# Mutating a minibinder against an Eggerthellaceae 4Fe-4S Mo/W bis-MGD-type domain-containing protein

Target sequence: MASVRHFTCVSCPIGCELDVAVDDEGAVASVAGNTCKRGITYAIDEVTDPKRVLTSLVRVDGRTMPASVRSASAVPKALIPDCIEALRSVDIMPPVRIGDVVLANVCGTGVDVIATRNMD

Starting binder: SEESERESVKEMLKAMLDSVKEFEEEDDVDEAALEKLAEKLEGIVENFLTEDTFKVGQEIMRAINLAIIEDDPKEAIEVLSRELQKLADKYFN

Backbone model:
């Protein structure tokens, strides 16, 4: 039994509204609404390897306030729990500046986790 | 004090559960609304952070991240509510 998922394609300036049929096993059965091949690729990626930005907190040595952090780009949803566990033990030293790499290549994703607030 | 900090955690978790309940009442919960709720909860965490509440803050961030990876925003809110309630139960008992 298929389900239909809706996305706005961001692969080109047209911004097609996509209807993606997904089968019971999570595979893409069809894509509609695309005007180019990039829309099909985008839909398949969103269904088979969905990604999200993660946000969390890390300890700052000698401070009561932790630093807020986020992944620099989206990471695979399937790896987010592992990435969160990796961040649990991260301690960083002040000063902290927005954009500082807190944990490089988190869980082998090729994505760095970066600070999102300044802390002196 | 230790009792004061524990009460602060309880108040934080109650405020979060109330916020989640408000979003559960909306008919058109979508990904944008879920992101907005997540930002609100993150802000609440930042206001309550101390050395003693840091671990709870991390557990809350975990709950938020687990919720936002759900495909269905309504299921995501249910996950968020359930995980936050589990944390609250540890502190209210």
């Amino acid at each position: 039994m298929a389900s239909v998922r809706h996305f706005t394609c961001v692969s080109c300036p047209i911004g097609c509204e996509l209807d993606v049929a997904v089968d019971d096993e999570g595979a893409v059965a069809s894509v509609a609404g695309n005007t180019c091949k990039r829309g099909i690729t985008y839909a398949i990626d969103e269904v088979t390897d969905p990604k999200r930005v993660l946000t969390s907190l890390v300890r700052v040595d000698g401070r009561t306030m932790p630093a807020s952090v986020r992944s620099a780009s989206a990471v695979p949803k399937a790896l987010i729990p592992d990435c969160i566990e990796a961040l649990r033990s991260v301690d960083i030293m002040p000063p902290v500046r927005i954009g500082d790499v807190v944990l490089a290549n988190v869980c082998g994703t090729g994505v760095d986790v970066i600070a999102t607030r300044n802390m002196d | 004090s230790e009792e004061s900090e524990r009460e602060s955690v309880k108040e934080m978790l109650k405020a979060m559960l109330d916020s989640v309940k408000e979003f559960e009442e909306e008919d058109d919960v979508d990904e944008a609304a879920l992101e907005k709720l997540a930002e609100k909860l993150e802000g609440i965490v930042e206001n309550f952070l101390t050395e003693d509440t840091f671990k709870v803050g991390q557990e809350i961030m975990r709950a938020i991240n687990l919720a936002i990876i759900e495909d269905d925003p309504k299921e995501a809110i249910e996950v968020l509510s359930r995980e936050l309630q589990k944390l609250a139960d540890k502190y209210f008992n």

All structures and changes in binding described here were predicted, not measured.

## p.Ile44Phe

The p.Ile44Phe variant was predicted to bind no differently from its parent, the starting design. Neither side chain at this helix 2 position made lasting contact with the target. A salt bridge appeared elsewhere, between binder Arg62 and target Glu85, but the parent was retained.

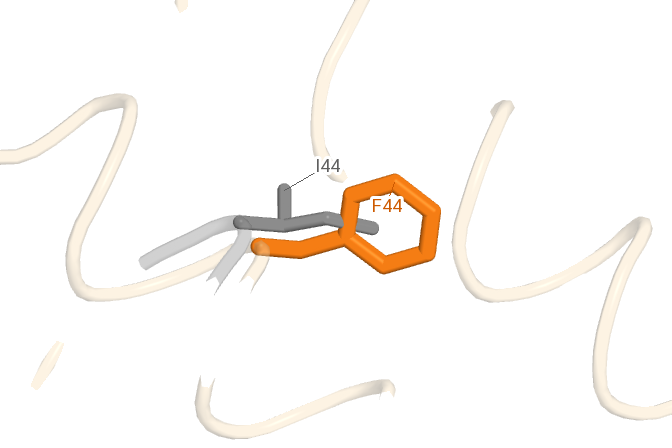
The p.Ile44Phe mutation, with the old side chain gray and the new orange; target residues, blue in these close-ups, are too distant to appear. Only one of the repeated predictions is pictured each time, with dashes for its possible hydrogen bonds; the discussion ignores those that don't recur across predictions.

## p.Leu66Val

With p.Leu66Val, predicted affinity decreased. Leu66, in helix 3, had only grazed target Pro81, and the variant could not be placed reliably on the target. The shorter, β-branched valine may have reached less far or suited the helix less well.

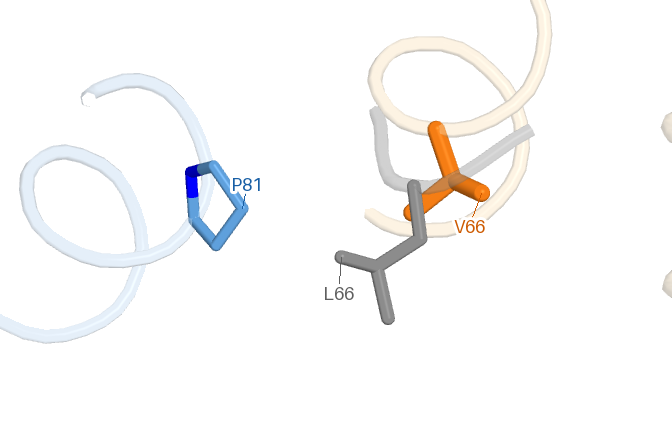
The p.Leu66Val mutation beside target Pro81.

## p.Phe54Leu

Set against the parent, p.Phe54Leu was indistinguishable in modelled binding. In helix 3, Phe54 had rested against target Leu57, Val58, Arg59 and Pro66. Leucine kept only Arg59 and Pro66, while binder Arg62 paired with target Glu85. An aromatic ring seemed dispensable here, but the mutation was not kept.

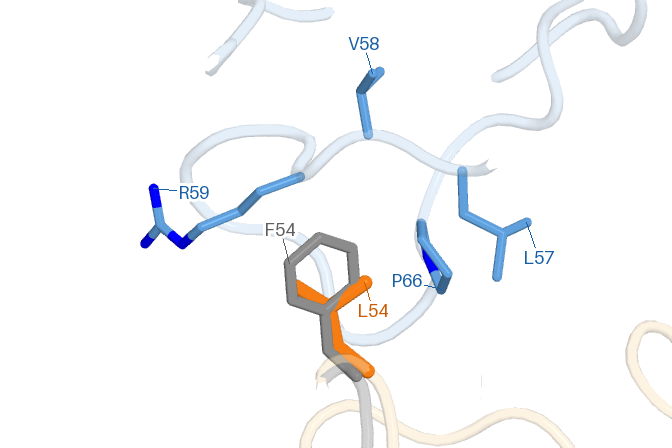
The p.Phe54Leu mutation with target Leu57, Val58, Arg59 and Pro66.

## p.Phe54Met and p.Ile69Gln

Together, p.Phe54Met and p.Ile69Gln sharply lowered predicted affinity, leaving no dependable model of the complex. Besides Phe54, the pair replaced Ile69, which had lain against target Lys77 and Ile80 and made a backbone hydrogen bond to Lys77. Flexible methionine and polar glutamine may have weakened both ends of the helix 3 contact, though their effects could not be separated.

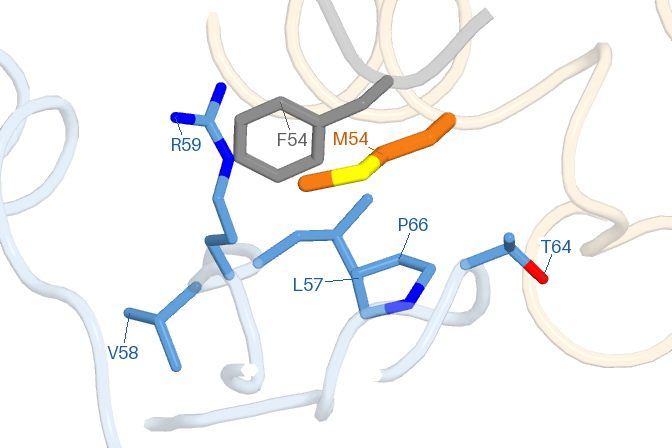
The p.Phe54Met mutation with target Leu57, Val58, Arg59, Thr64 and Pro66.

## p.Glu11Ala

The p.Glu11Ala variant was expected to bind about as well as the parent, which remained in place. Neither residue at this helix 1 position engaged the target consistently, so removing the charge probably cost the interface little.

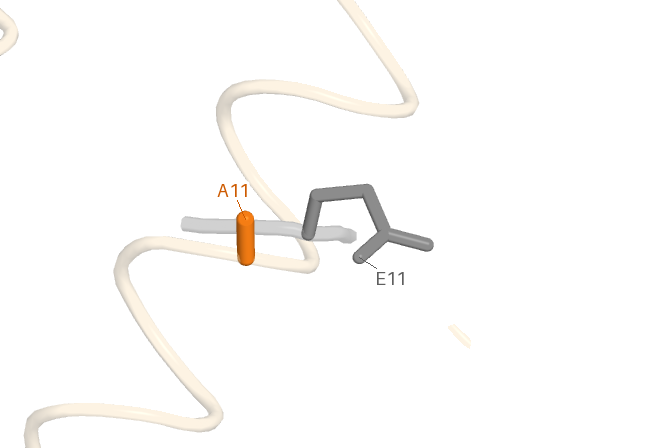
The p.Glu11Ala mutation, with no target residue near enough to draw.

## p.Ile68Leu

With p.Ile68Leu, computed affinity increased, and this variant became the parent. Ile68, in helix 3, had merely brushed target Arg52, Val53 and Lys77. Leucine settled against Arg52 and formed a backbone hydrogen bond with it, while binder Leu66 closed onto target Pro81. Moving the branch one carbon outward may have improved the fit against arginine's aliphatic stem.

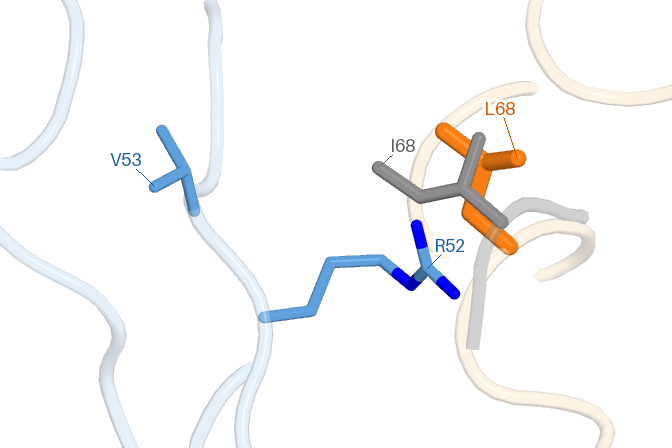
The p.Ile68Leu mutation with target Arg52 and Val53.

## p.Asn65Asp

Compared with the parent, p.Asn65Asp was far inferior in predicted binding and yielded no trustworthy placement. Asn65, in helix 3, had hydrogen-bonded to the backbone of target Thr55 and leaned on Ile84. Aspartate has nearly the same shape, but lacks the amide donor and carries a charge, probably a costly combination beside a backbone and a hydrophobic side chain.

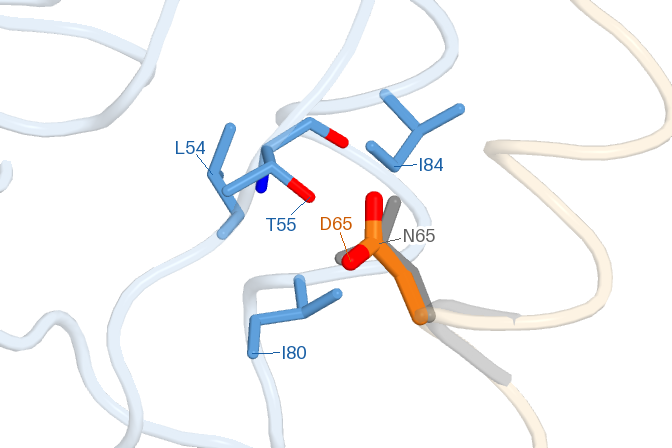
The p.Asn65Asp variant laid onto the parent's pose, with target Leu54, Thr55, Ile80 and Ile84.

## p.Glu42Leu

The p.Glu42Leu mutation lowered predicted affinity. Glu42, in helix 2, had hydrogen-bonded to target Thr55, which leucine's side chain cannot do. Binder Ile69 gained a backbone hydrogen bond to target Lys77, but binder Glu35, Gln58 and Leu66 lost their contacts with target Arg52, Leu57 and Pro81, respectively. The polar link may have helped to seat the binder.

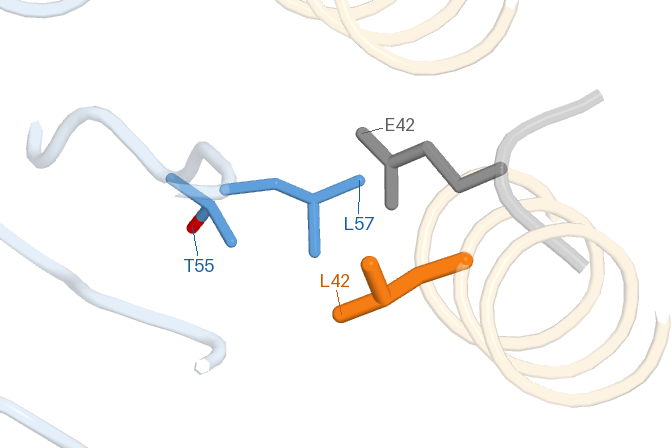
The p.Glu42Leu mutation with target Thr55 and Leu57.

## p.Leu68Tyr

The p.Leu68Tyr variant was modelled as a weaker binder than the parent. Tyrosine gave up leucine's packing and backbone hydrogen bond with target Arg52, only skimming it and Lys77. Binder Glu35 lost Arg52 and Leu66 lost Pro81, although Glu46 paired with target Arg117 and Ile69 hydrogen-bonded to Lys77. The ring was perhaps too bulky for this spot.

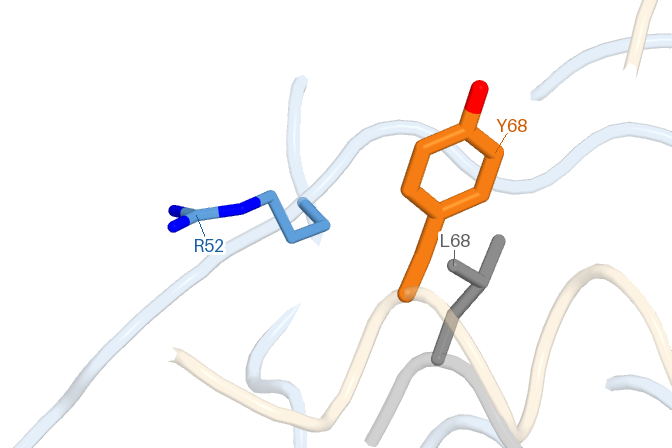
The p.Leu68Tyr mutation beside target Arg52.

## p.Glu70Gln

With p.Glu70Gln, predicted affinity matched that of the parent, which was retained. Both residues at this loop position made only glancing contact with target Lys77, suggesting that the charge contributed little.

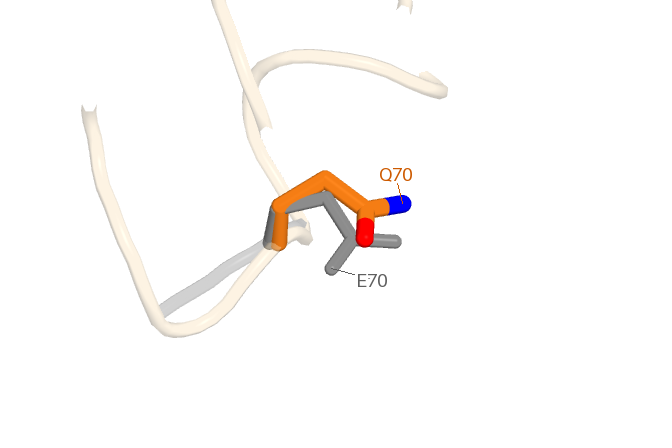
The p.Glu70Gln mutation, with no target residue close enough to show.

## p.Gln58Phe

Set against the parent, p.Gln58Phe was superior in computed binding and was carried forward. Gln58, in helix 3, had hydrogen-bonded to the backbone of target Leu57. Phenylalanine instead lay against target Ile84, Leu87 and Arg88. Covering this largely nonpolar helical surface apparently outweighed losing both the hydrogen bond and binder Leu49's contact with target Leu57.

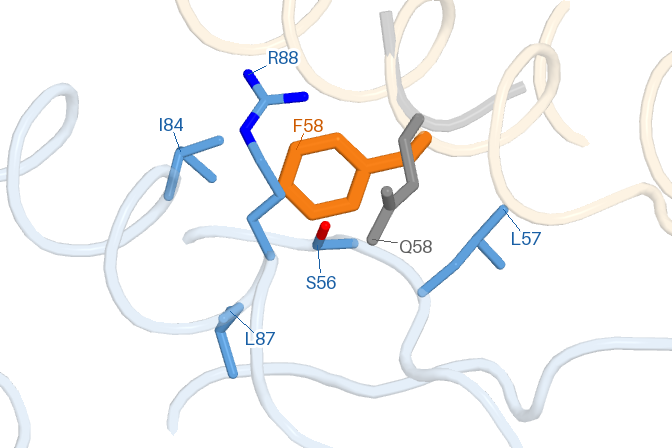
The p.Gln58Phe mutation with target Ser56, Leu57, Ile84, Leu87 and Arg88.

## p.Glu59Asp

The p.Glu59Asp mutation left predicted affinity essentially unchanged and was not kept. The shorter acid preserved the salt bridge from helix 3 to target Arg88, whose flexible side chain could presumably accommodate either length. Binder Leu49 also regained contact with target Leu57.

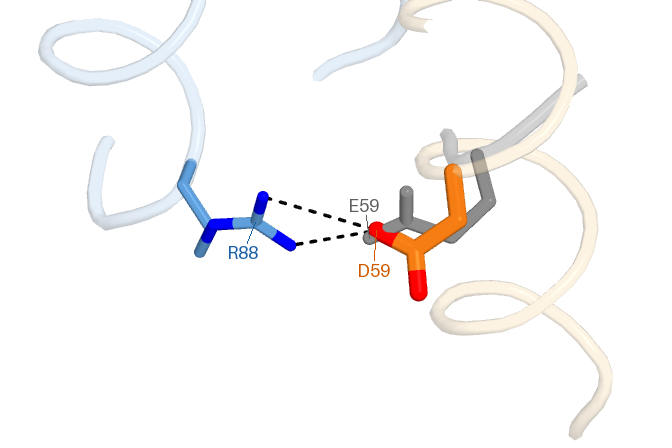
The p.Glu59Asp mutation beside target Arg88.

## p.Ile69Phe and p.Asp71Asn

The variant combining p.Ile69Phe and p.Asp71Asn was predicted to be a weaker binder than the parent. Phe69 kept isoleucine's contacts with target Lys77 and Pro81 and added a backbone hydrogen bond to Lys77, but lost Ile80. In the adjoining loop, neutral Asn71 forfeited the salt bridge to Lys77. Either loss could have been responsible, and new contacts from binder Leu49 and Glu51 did not compensate.

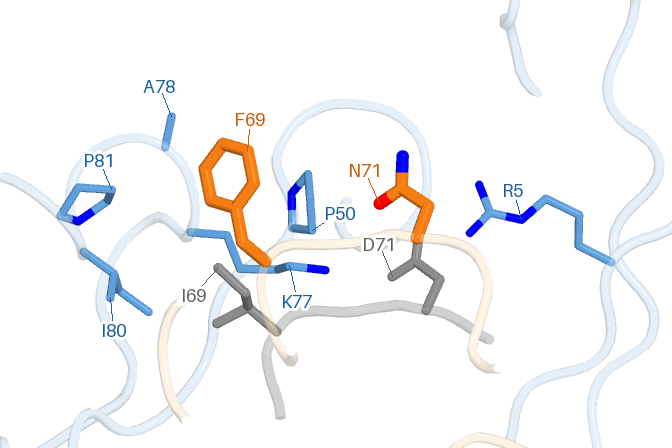
The p.Ile69Phe and p.Asp71Asn mutations with target Arg5, Pro50, Lys77, Ala78, Ile80 and Pro81.

## p.Glu46Asp

With p.Glu46Asp, modelled affinity stayed level, and the parent stood. Glu46, in helix 2, had formed a salt bridge with target Arg117 that the shorter aspartate did not maintain. That pairing therefore seemed to add little.

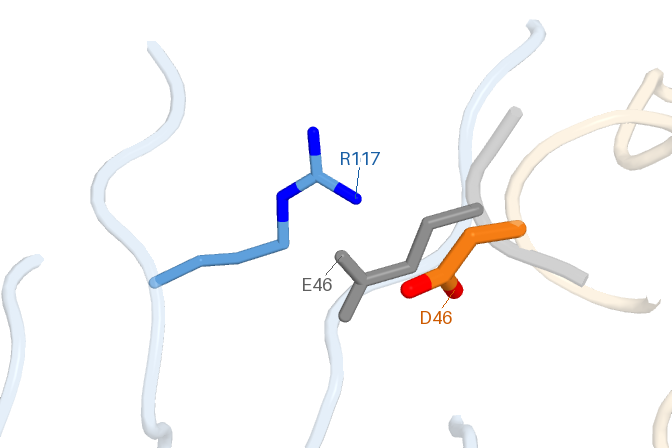
The p.Glu46Asp mutation with target Arg117.

## p.Glu42Arg

Compared with the parent, p.Glu42Arg was indistinguishable in predicted binding and was not adopted. Arginine still hydrogen-bonded to target Thr55, whose hydroxyl can both donate and accept, although binder Glu35 and Leu68 lost contact with target Arg52. Taken with the leucine variant, this suggested that hydrogen bonding mattered more than charge at position 42.

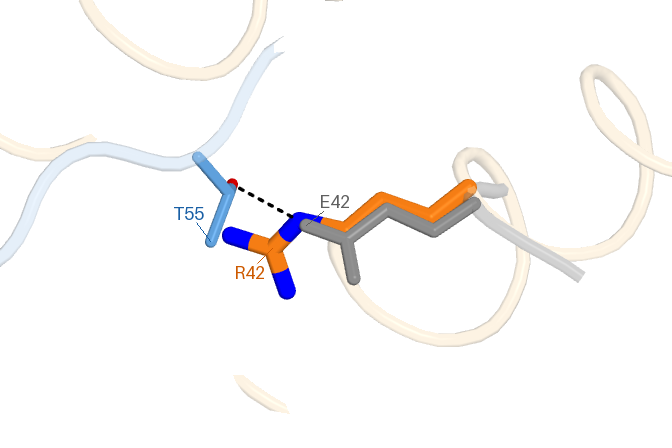
The p.Glu42Arg mutation beside target Thr55.

## p.Glu42Asn and p.Phe58Leu

Together, p.Glu42Asn and p.Phe58Leu greatly lowered computed affinity. Asn42 kept the hydrogen bond to target Thr55, whereas Leu58 touched target Leu57 in place of Ile84, Leu87 and Arg88. Binder Phe54 lost target Val58 and Arg59, binder Glu59 lost its salt bridge, and binder Asp30 approached the like-charged target Glu17. These shifts hinted that the missing ring mattered, but neither mutation was tested alone.

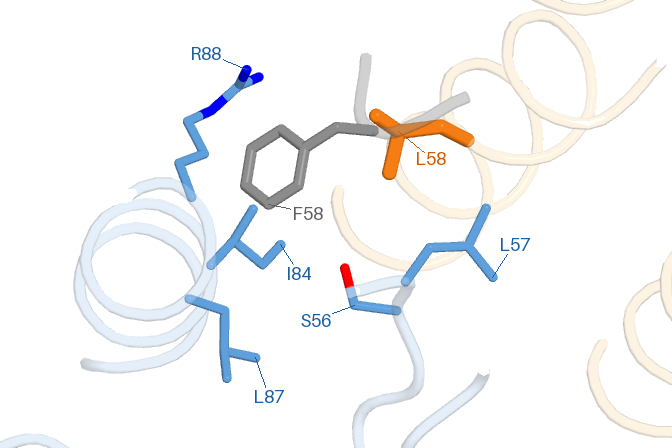
The p.Phe58Leu mutation with target Ser56, Leu57, Ile84, Leu87 and Arg88.

## p.Leu49Ala and p.Gly57Ala

The variant combining p.Leu49Ala and p.Gly57Ala was predicted to be a stronger binder than the parent, and both mutations were kept. Loop residue Leu49 had only brushed target Met65; alanine nestled against Pro66, and binder Glu51 gained a backbone-to-backbone hydrogen bond with target Thr64. Binder Ala57, like glycine, scarcely reached target Leu57. A closer-fitting loop or alanine's stabilization of helix 3 could each have contributed.

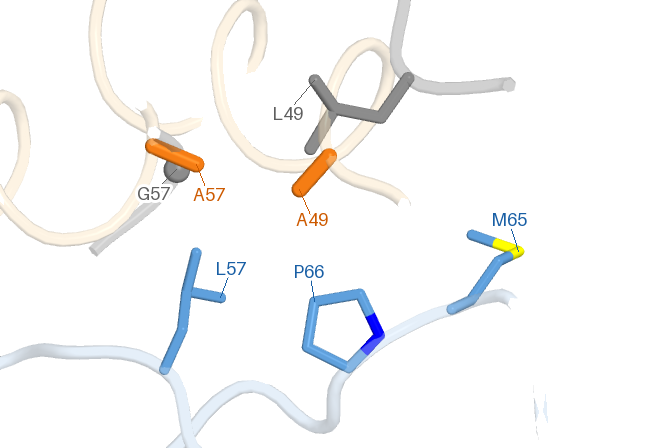
The p.Leu49Ala and p.Gly57Ala mutations with target Leu57, Met65 and Pro66.

## The final design and the target's preferences

The best design carried p.Leu49Ala, p.Gly57Ala, p.Gln58Phe and p.Ile68Leu. It was confidently modelled on the target, with predicted binding far better than at the start.

Final binder: SEESERESVKEMLKAMLDSVKEFEEEDDVDEAALEKLAEKLEGIVENFATEDTFKVAFEIMRAINLALIEDDPKEAIEVLSRELQKLADKYFN

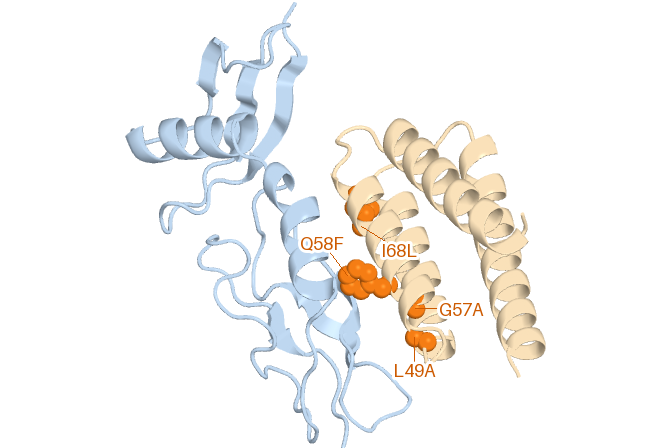
The final complex, with the target pale blue, the binder pale orange and side chains differing from the start as orange spheres.

Binder helix 3 carried most of the interface. The predictions favored phenylalanine at 58 against target Ile84, Leu87 and Arg88, and leucine at 66 and 68 against target Pro81 and Arg52. Phenylalanine or leucine served at 54, near target Pro66. Binder Met61 covered target Thr55 through Leu57 but was never varied. Alanines at 49 and 57 were favored as a pair.

Around target Thr55, the predictions favored a neutral amide at binder position 65 and a hydrogen-bonding side chain at 42. Either acid at 59 suited target Arg88. Binder Ile69 and Asp71 were best left together at target Lys77, although their separate contributions remained unresolved.

The models disfavored aspartate at 65 most strongly among single mutations, and also valine at 66, tyrosine at 68 and leucine at 42. The substitutions tried at binder positions 11, 44, 46 and 70 made little predicted difference.